Target, an MmcQ/YjbR family DNA-binding protein from Faecalibaculum rodentium: MWKKFSNYAVFRHPENGKWFALLMEPTWEELHLPGEGKTEILEVKYPANLKQELGGIPGILPAYHMNRNNWISVLADGSVPEEIIRRVLETSWQLTEK

Starting minibinder, 72 residues: HLTYVERIKVMAAEYIFGYSIRMLKRARNNADELEKIKADAEKAMKKLGGSREVRALFQKFLDAYNRLIAQN

Folding the sequences together gives this model.
Amino acid sequence: MWKKFSNYAVFRHPENGKWFALLMEPTWEELHLPGEGKTEILEVKYPANLKQELGGIPGILPAYHMNRNNWISVLADGSVPEEIIRRVLETSWQLTEK
Amino acid sequence: HLTYVERIKVMAAEYIFGYSIRMLKRARNNADELEKIKADAEKAMKKLGGSREVRALFQKFLDAYNRLIAQN
Repeated sequence: MWKKFSNYAVFRHPENGKWFALLMEPTWEELHLPGEGKTEILEVKYPANLKQELGGIPGILPAYHMNRNNWISVLADGSVPEEIIRRVLETSWQLTEK
Repeated sequence: HLTYVERIKVMAAEYIFGYSIRMLKRARNNADELEKIKADAEKAMKKLGGSREVRALFQKFLDAYNRLIAQN
């Protein structure tokens, strides 16, 4: 169980209750990145065998407070193109729908 | 005008309520299934919170549900 954070959201599949995405507001320091204050991240399920497809995309990060083998973090501050956001959400949704 | 985070919430809601509409079509006239699908979607809407776009997606689901109930 991870610590309670203000301004977070969890997105669940409506039938099985499984989490497919969550939004969090960590500091840049908590992410071990340069910057001041808080940012926003989207965390999604992403299988280890597909992570190479995301290689080199700025703003794709190791998971924060979630299992790093099965989850990734994506900056939700506007720096990652919406197309990438939709791709990672789709992948996580389909994994959860099973 | 939506923030980037709010656009992400709308995208998540599209998956959630799109699924709910598909399940209505599969349930057809099974009243117990229709009520469960509606209850699940209502719980999801409550957790998502109330941007206009998320509410519009939920209203689209409710319209589909209400049409099925009216047809019996």

The binder's first helix lay across a hydrophobic patch of the target, formed by strand residues Phe11, Phe20, Leu23 and Leu42 and helix residues Ile85, Leu89 and Trp93. Target Glu82, Arg86, Glu90 and the His13–Glu15 loop bordered it. All structures and outcomes here were computed, and none was confirmed by experiment.

Val5→Glu/Ile16→Leu appeared to leave predicted affinity much lower than in the starting design. Binder Val5 had touched target Glu40, and Ile16 had met target Pro14 and Phe20. The variant could not be placed reliably, so its contacts were unknown, though a glutamate beside Glu40 might have been repelled.

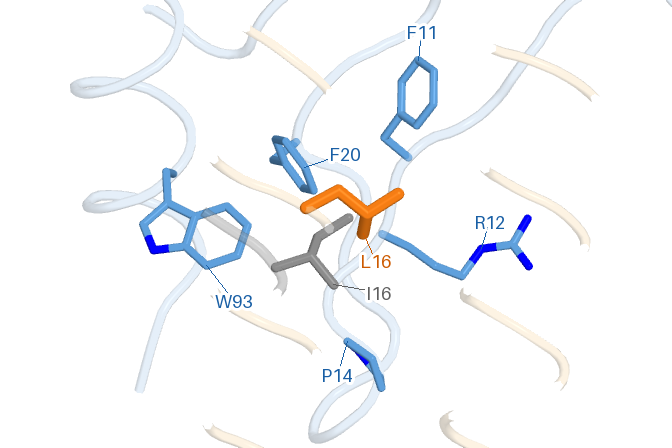
Ile16→Leu near target Pro14, Phe20 and Trp93, with the old side chain gray, the new one orange and target residues blue. Here and below, any dashes link polar atoms that lie close in one sampled model; the description keeps to bonds found in a majority of the models.

The Lys9→Ile/Tyr15→Leu variant was predicted to bind more tightly and became the running best. Ile9 kept the lysine's contacts with target Phe11 and Leu23. Leu15 gave up a hydrogen bond to target Glu90 but reached Leu89 while staying against Trp93. Added nonpolar contact may have helped, though neither change was tested alone.

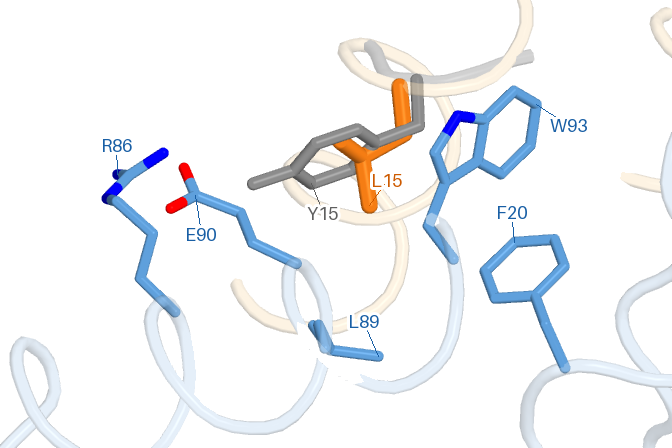
Tyr15→Leu near target Leu89, Glu90 and Trp93.

Predicted binding after Arg7→Lys/Ala12→Val was about the same as for the running best. Lys7 preserved the salt bridge to target Glu82, while Val12 stayed on target Phe11 and traded Phe20 for Leu89. The chemistry at both positions was conserved.

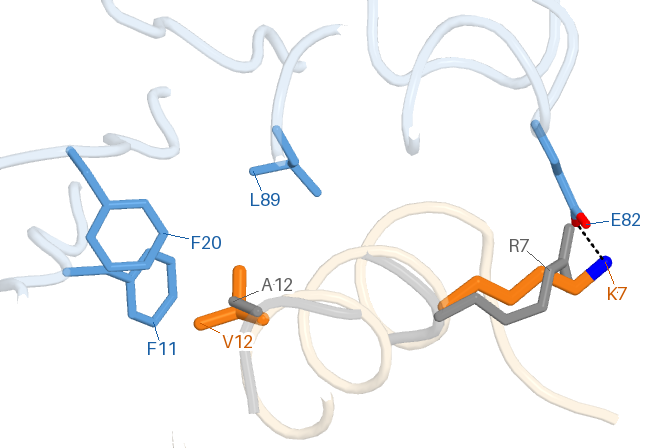
Arg7→Lys/Ala12→Val with target Phe11, Phe20, Glu82 and Leu89.

Ala12→Ile/Leu48→Phe left modelled affinity roughly where it was. Ile12 added target Leu89 to the alanine's contacts with Phe11 and Phe20, and Phe48, on the second helix, met target Phe11 as leucine had. Neighbouring binder residues lost some contacts, perhaps offsetting the added bulk.

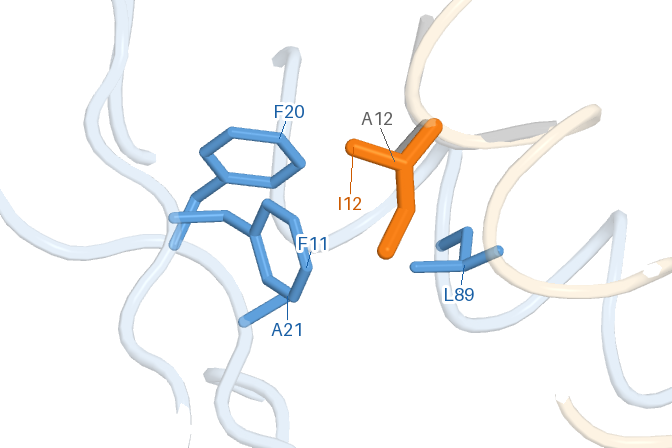
Ala12→Ile near target Phe11, Phe20 and Leu89.

The Ile9→Tyr/Asp40→Gln variant was computed to bind about as tightly as the running best. Tyr9 covered the same target residues, Phe11 and Leu23. Asp40 had rested against target Pro14, whereas Gln40 only grazed Pro14 and Glu15.

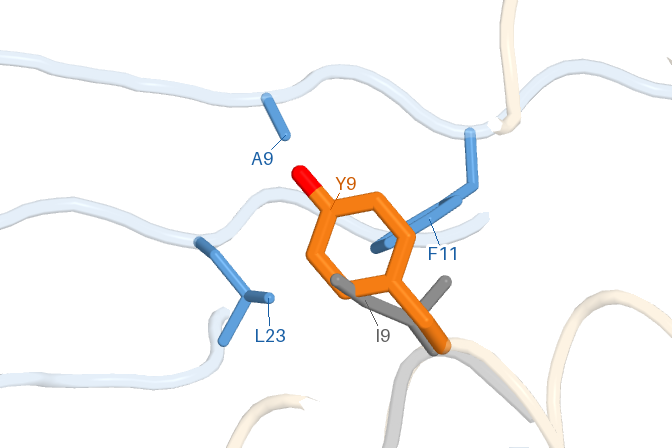
Ile9→Tyr near target Phe11 and Leu23.

Predicted binding after Ile9→Lys/Asp40→Ile was stronger, and this pair was carried forward. The restored Lys9 touched target Leu23 but not Phe11. Ile40 lay against target Pro14, which binder Met23 now also reached. A nonpolar side chain plausibly suited the proline ring better than aspartate did, although the reversion may have contributed.

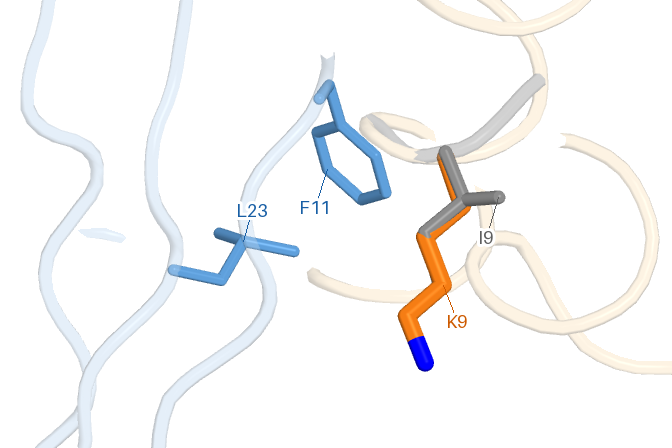
Ile9→Lys near target Phe11 and Leu23.

Leu15→Phe/Met23→Lys lowered predicted affinity. Phe15 kept target Leu89 and Trp93 and added Glu90. Lys23 replaced methionine's contacts with target Pro14 and Glu15 by a salt bridge to Glu15, while binder Arg26 lost its own bridge there. The change may thus have cost nonpolar contact while merely moving a charge pair.

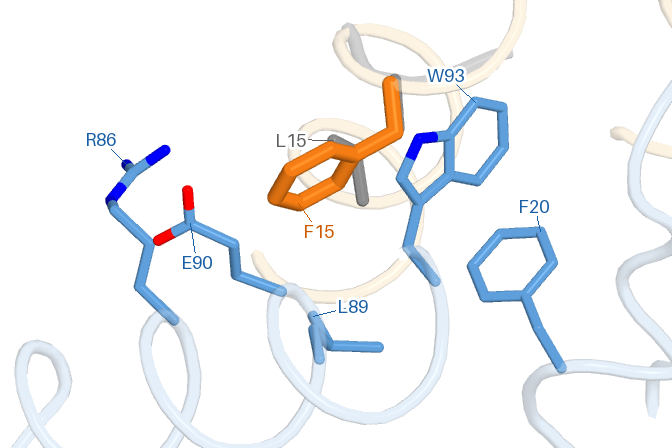
Leu15→Phe near target Leu89, Glu90 and Trp93.

The Ile8→Val/Leu15→Tyr variant bound less tightly than the running best in the prediction. The shorter Val8 kept target Leu42 and gained Leu23, but no longer reached Ala76 or Ile85. Tyr15 regained its hydrogen bond to target Glu90 and lost Leu89. Both changes drew hydrophobic contact away from the target's helix.

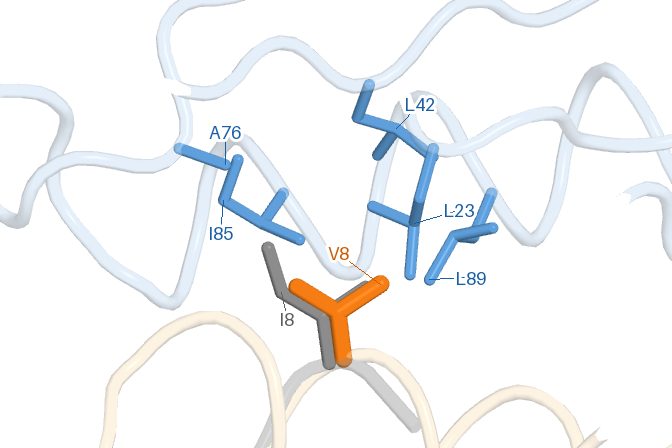
Ile8→Val among target Leu23, Leu42, Ala76 and Ile85.

Computed binding after Ile8→Val/Met23→Lys was much weaker. Val8 again fell short of target Ala76 and Ile85, and Lys23 again took over the bridge to target Glu15. Each change had now appeared in two variants predicted to be weaker, suggesting that both carried a cost.

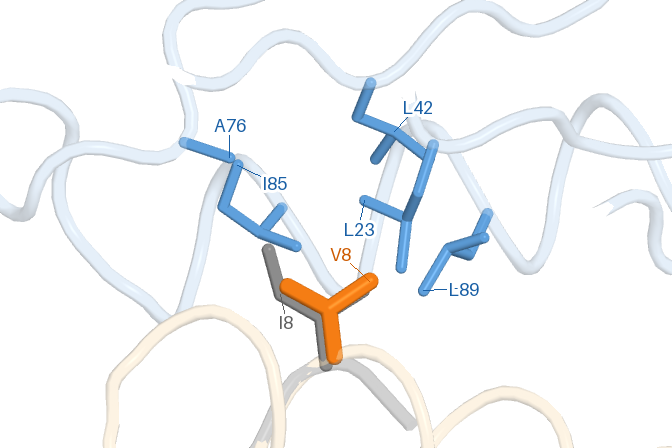
Ile8→Val with target Leu42, Ala76, Ile85 and Leu89.

Glu14→Lys/Arg26→Ala seemed to leave predicted affinity about level. The salt bridges from Glu14 to target Arg86 and from Arg26 to target Glu15 both disappeared, and neither replacement made steady contact. Such peripheral charge pairs often add little, because water competes for them.

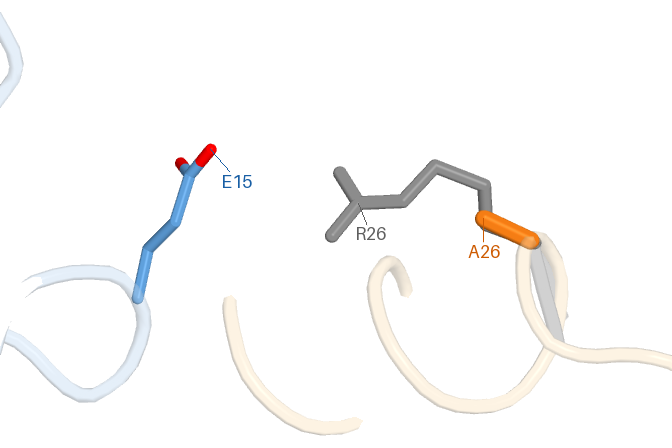
Arg26→Ala near target Glu15.

The Leu15→Gln/Arg26→Leu variant was predicted to bind far less tightly. Gln15 kept target Trp93 but lost Leu89, Leu26 could not bridge to target Glu15, and binder Met23 left the target's loop. Since losing that bridge had just been tolerated, a polar amide on the hydrophobic patch was the likelier cause.

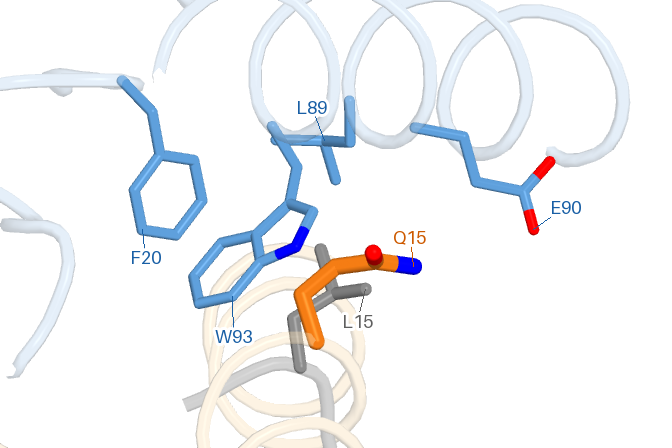
Leu15→Gln near target Leu89 and Trp93.

Modelled binding after Glu53→Pro/Asn66→Arg was stronger, making this the running best. Both positions lay on the binder's third helix and had no steady target contact before or after, so contacts did not explain the gain. Proline near the start of a helix can stabilise it, but that remained a guess.

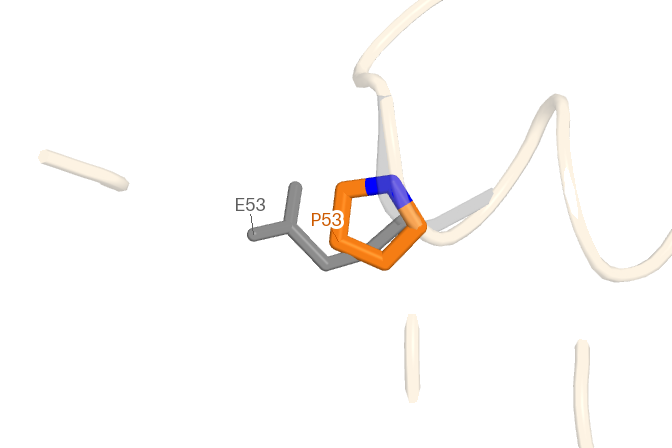
Glu53→Pro, with no target residue close enough to be drawn.

Ile8→Leu/Glu14→Pro left predicted affinity much lower. Leu8 exchanged target Ala76 and Ile85 for Phe11 and Leu23, and Pro14 lost the bridge to target Arg86. The binder shifted, pulling its Tyr4 off target Gly78 and Val80. Proline within the main binding helix probably distorted it, though leucine's different branching could also have mattered.

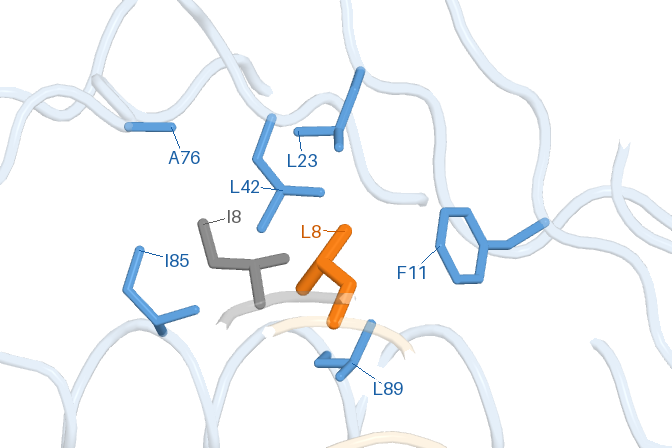
Ile8→Leu among target Phe11, Leu23, Leu42, Ala76 and Ile85.

The Arg7→Met/Tyr19→Ile variant was computed to bind less tightly than the running best. Met7 touched target Glu82 but could not pair with its charge. Ile19 kept target Pro14, Glu15 and Trp93, yet lacked tyrosine's reach to His13 and Glu97 and its hydrogen bond to Glu15. Either loss could have been responsible.

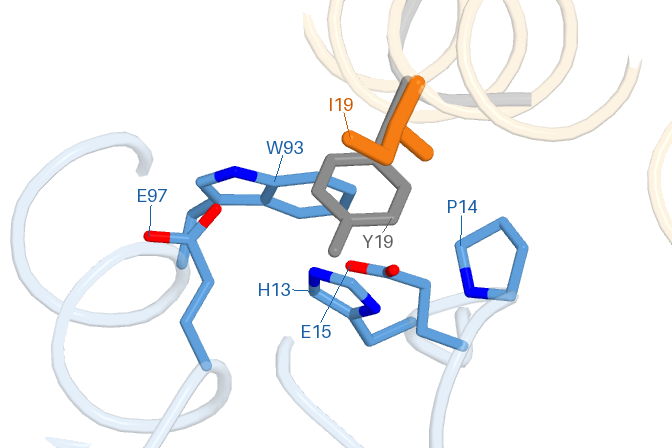
Tyr19→Ile near target His13, Pro14, Glu15, Trp93 and Glu97.

Predicted binding after Tyr4→Val/Glu14→Asp was essentially unchanged. Tyr4 had touched target Ala76, Gly78, Glu82 and Ile85 and hydrogen-bonded to the backbone of Val80 and Glu82, whereas Val4 met only Ala76. Asp14 lost the bridge to target Arg86. The contacts did not explain why so much could be given up.

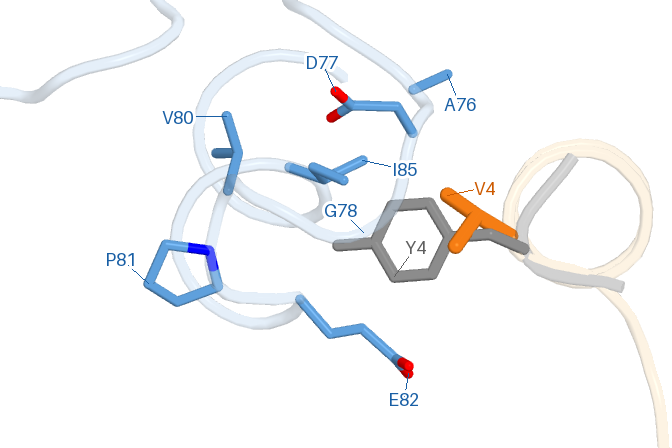
Tyr4→Val near target Ala76, Gly78, Val80, Glu82 and Ile85.

Arg7→Tyr/Lys9→Ile sharply lowered modelled affinity. Tyr7 replaced the salt bridge to target Glu82 with a hydrogen bond, and Ile9 kept target Leu23 but lost Phe11. Together with the lysine and methionine variants, this suggested that position 7 favoured a positive charge, although Ile9 may have shared the cost.

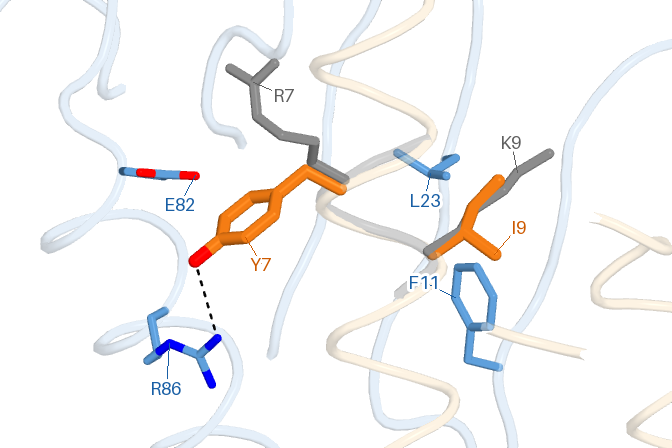
Arg7→Tyr/Lys9→Ile with target Phe11, Leu23 and Glu82.

The Tyr19→Glu/Ser20→His variant was predicted to bind less tightly. Glu19 lost target His13 and Glu97, and it hydrogen-bonded to the backbone of Glu15 while bringing two negative charges together. His20 settled against target Pro14, which serine had only brushed, and binder Ile40 lost its contact there.

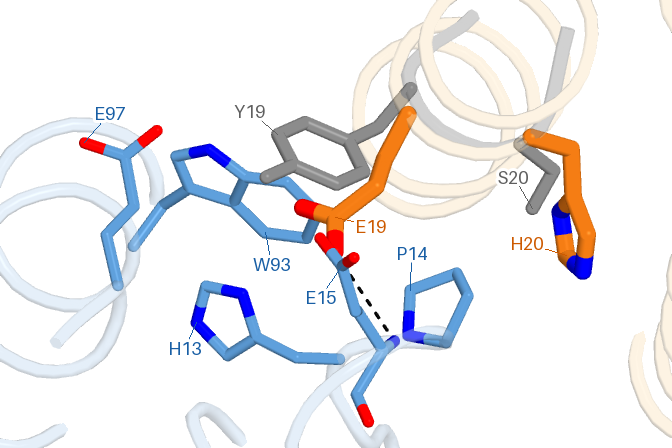
Tyr19→Glu/Ser20→His near target Pro14, Glu15 and Trp93.

Computed binding after Leu15→Tyr/Tyr19→Glu was about the same as for the running best. Tyr15 exchanged target Leu89 for a hydrogen bond to Glu90, and Glu19 again sat close to target Glu15. That like-charge pairing was therefore tolerable here, so the previous loss may have owed something to His20.

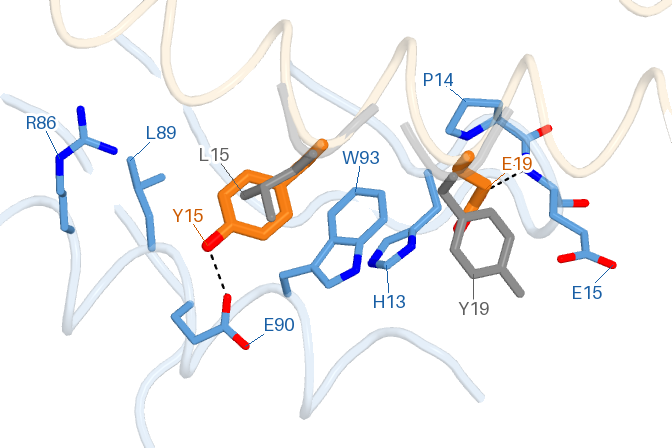
Leu15→Tyr/Tyr19→Glu near target Glu15, Leu89, Glu90 and Trp93.

Tyr4→Glu/Lys9→Ile left predicted affinity lower. Glu4 kept target Ala76 and Gly78 but lost Ile85 and the backbone hydrogen bonds, while Ile9 again lost target Phe11. Binder Arg7 also lost its bridge to target Glu82. As valine had been tolerated at position 4, an acid near target Asp77 and Glu82 may have hurt more than the missing ring.

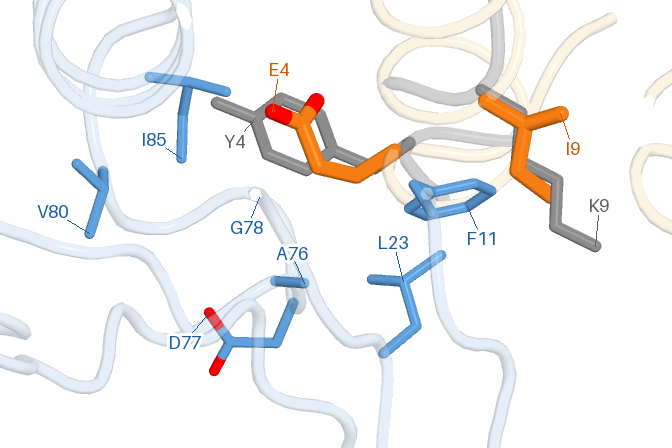
Tyr4→Glu/Lys9→Ile with target Phe11, Leu23, Ala76, Asp77 and Gly78.

The overall best design carried Tyr15→Leu/Asp40→Ile/Glu53→Pro/Asn66→Arg. It had a confidently modelled interface and was predicted to bind far more strongly than the start.

Final sequence: HLTYVERIKVMAAELIFGYSIRMLKRARNNADELEKIKAIAEKAMKKLGGSRPVRALFQKFLDAYRRLIAQN

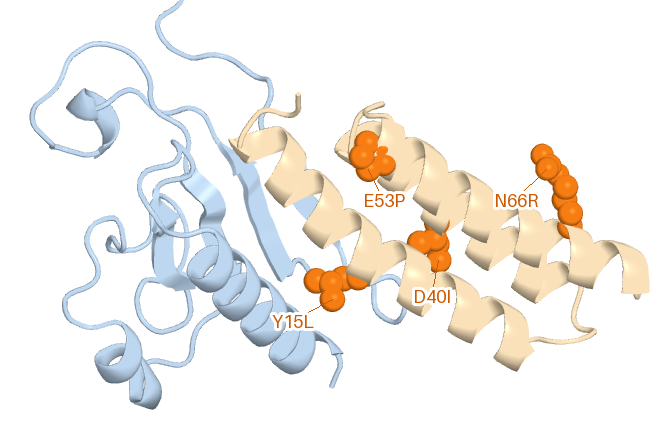
The whole final complex, with the target pale blue, the binder pale orange and side chains that differ from the start as orange spheres.

The predictions favoured a helix with a hydrophobic face, although paired changes left each individual preference an inference. That face comprised binder Ile8 against target Leu42, Ala76 and Ile85, Met11 (never varied) along the target's helix, Leu15 against Leu89 and Trp93, and Ile16 against Phe20 and Trp93. Tyrosine was a workable alternative at position 15. Nonpolar Met23 and Ile40 suited target Pro14, with Tyr19 spanning that loop and Trp93, and a positive residue at position 7 suited target Glu82. Binder positions 12 and 48 accepted larger hydrophobic residues, and the salt bridges from positions 14 and 26 appeared dispensable.

The predictions argued against replacing binder Ile8, even with valine or leucine, and against glutamine at position 15, lysine at 23 or a neutral residue at 7. They also disfavoured variants with acids at positions 4 or 5, near the target's own acids, or with proline inside the binding helix.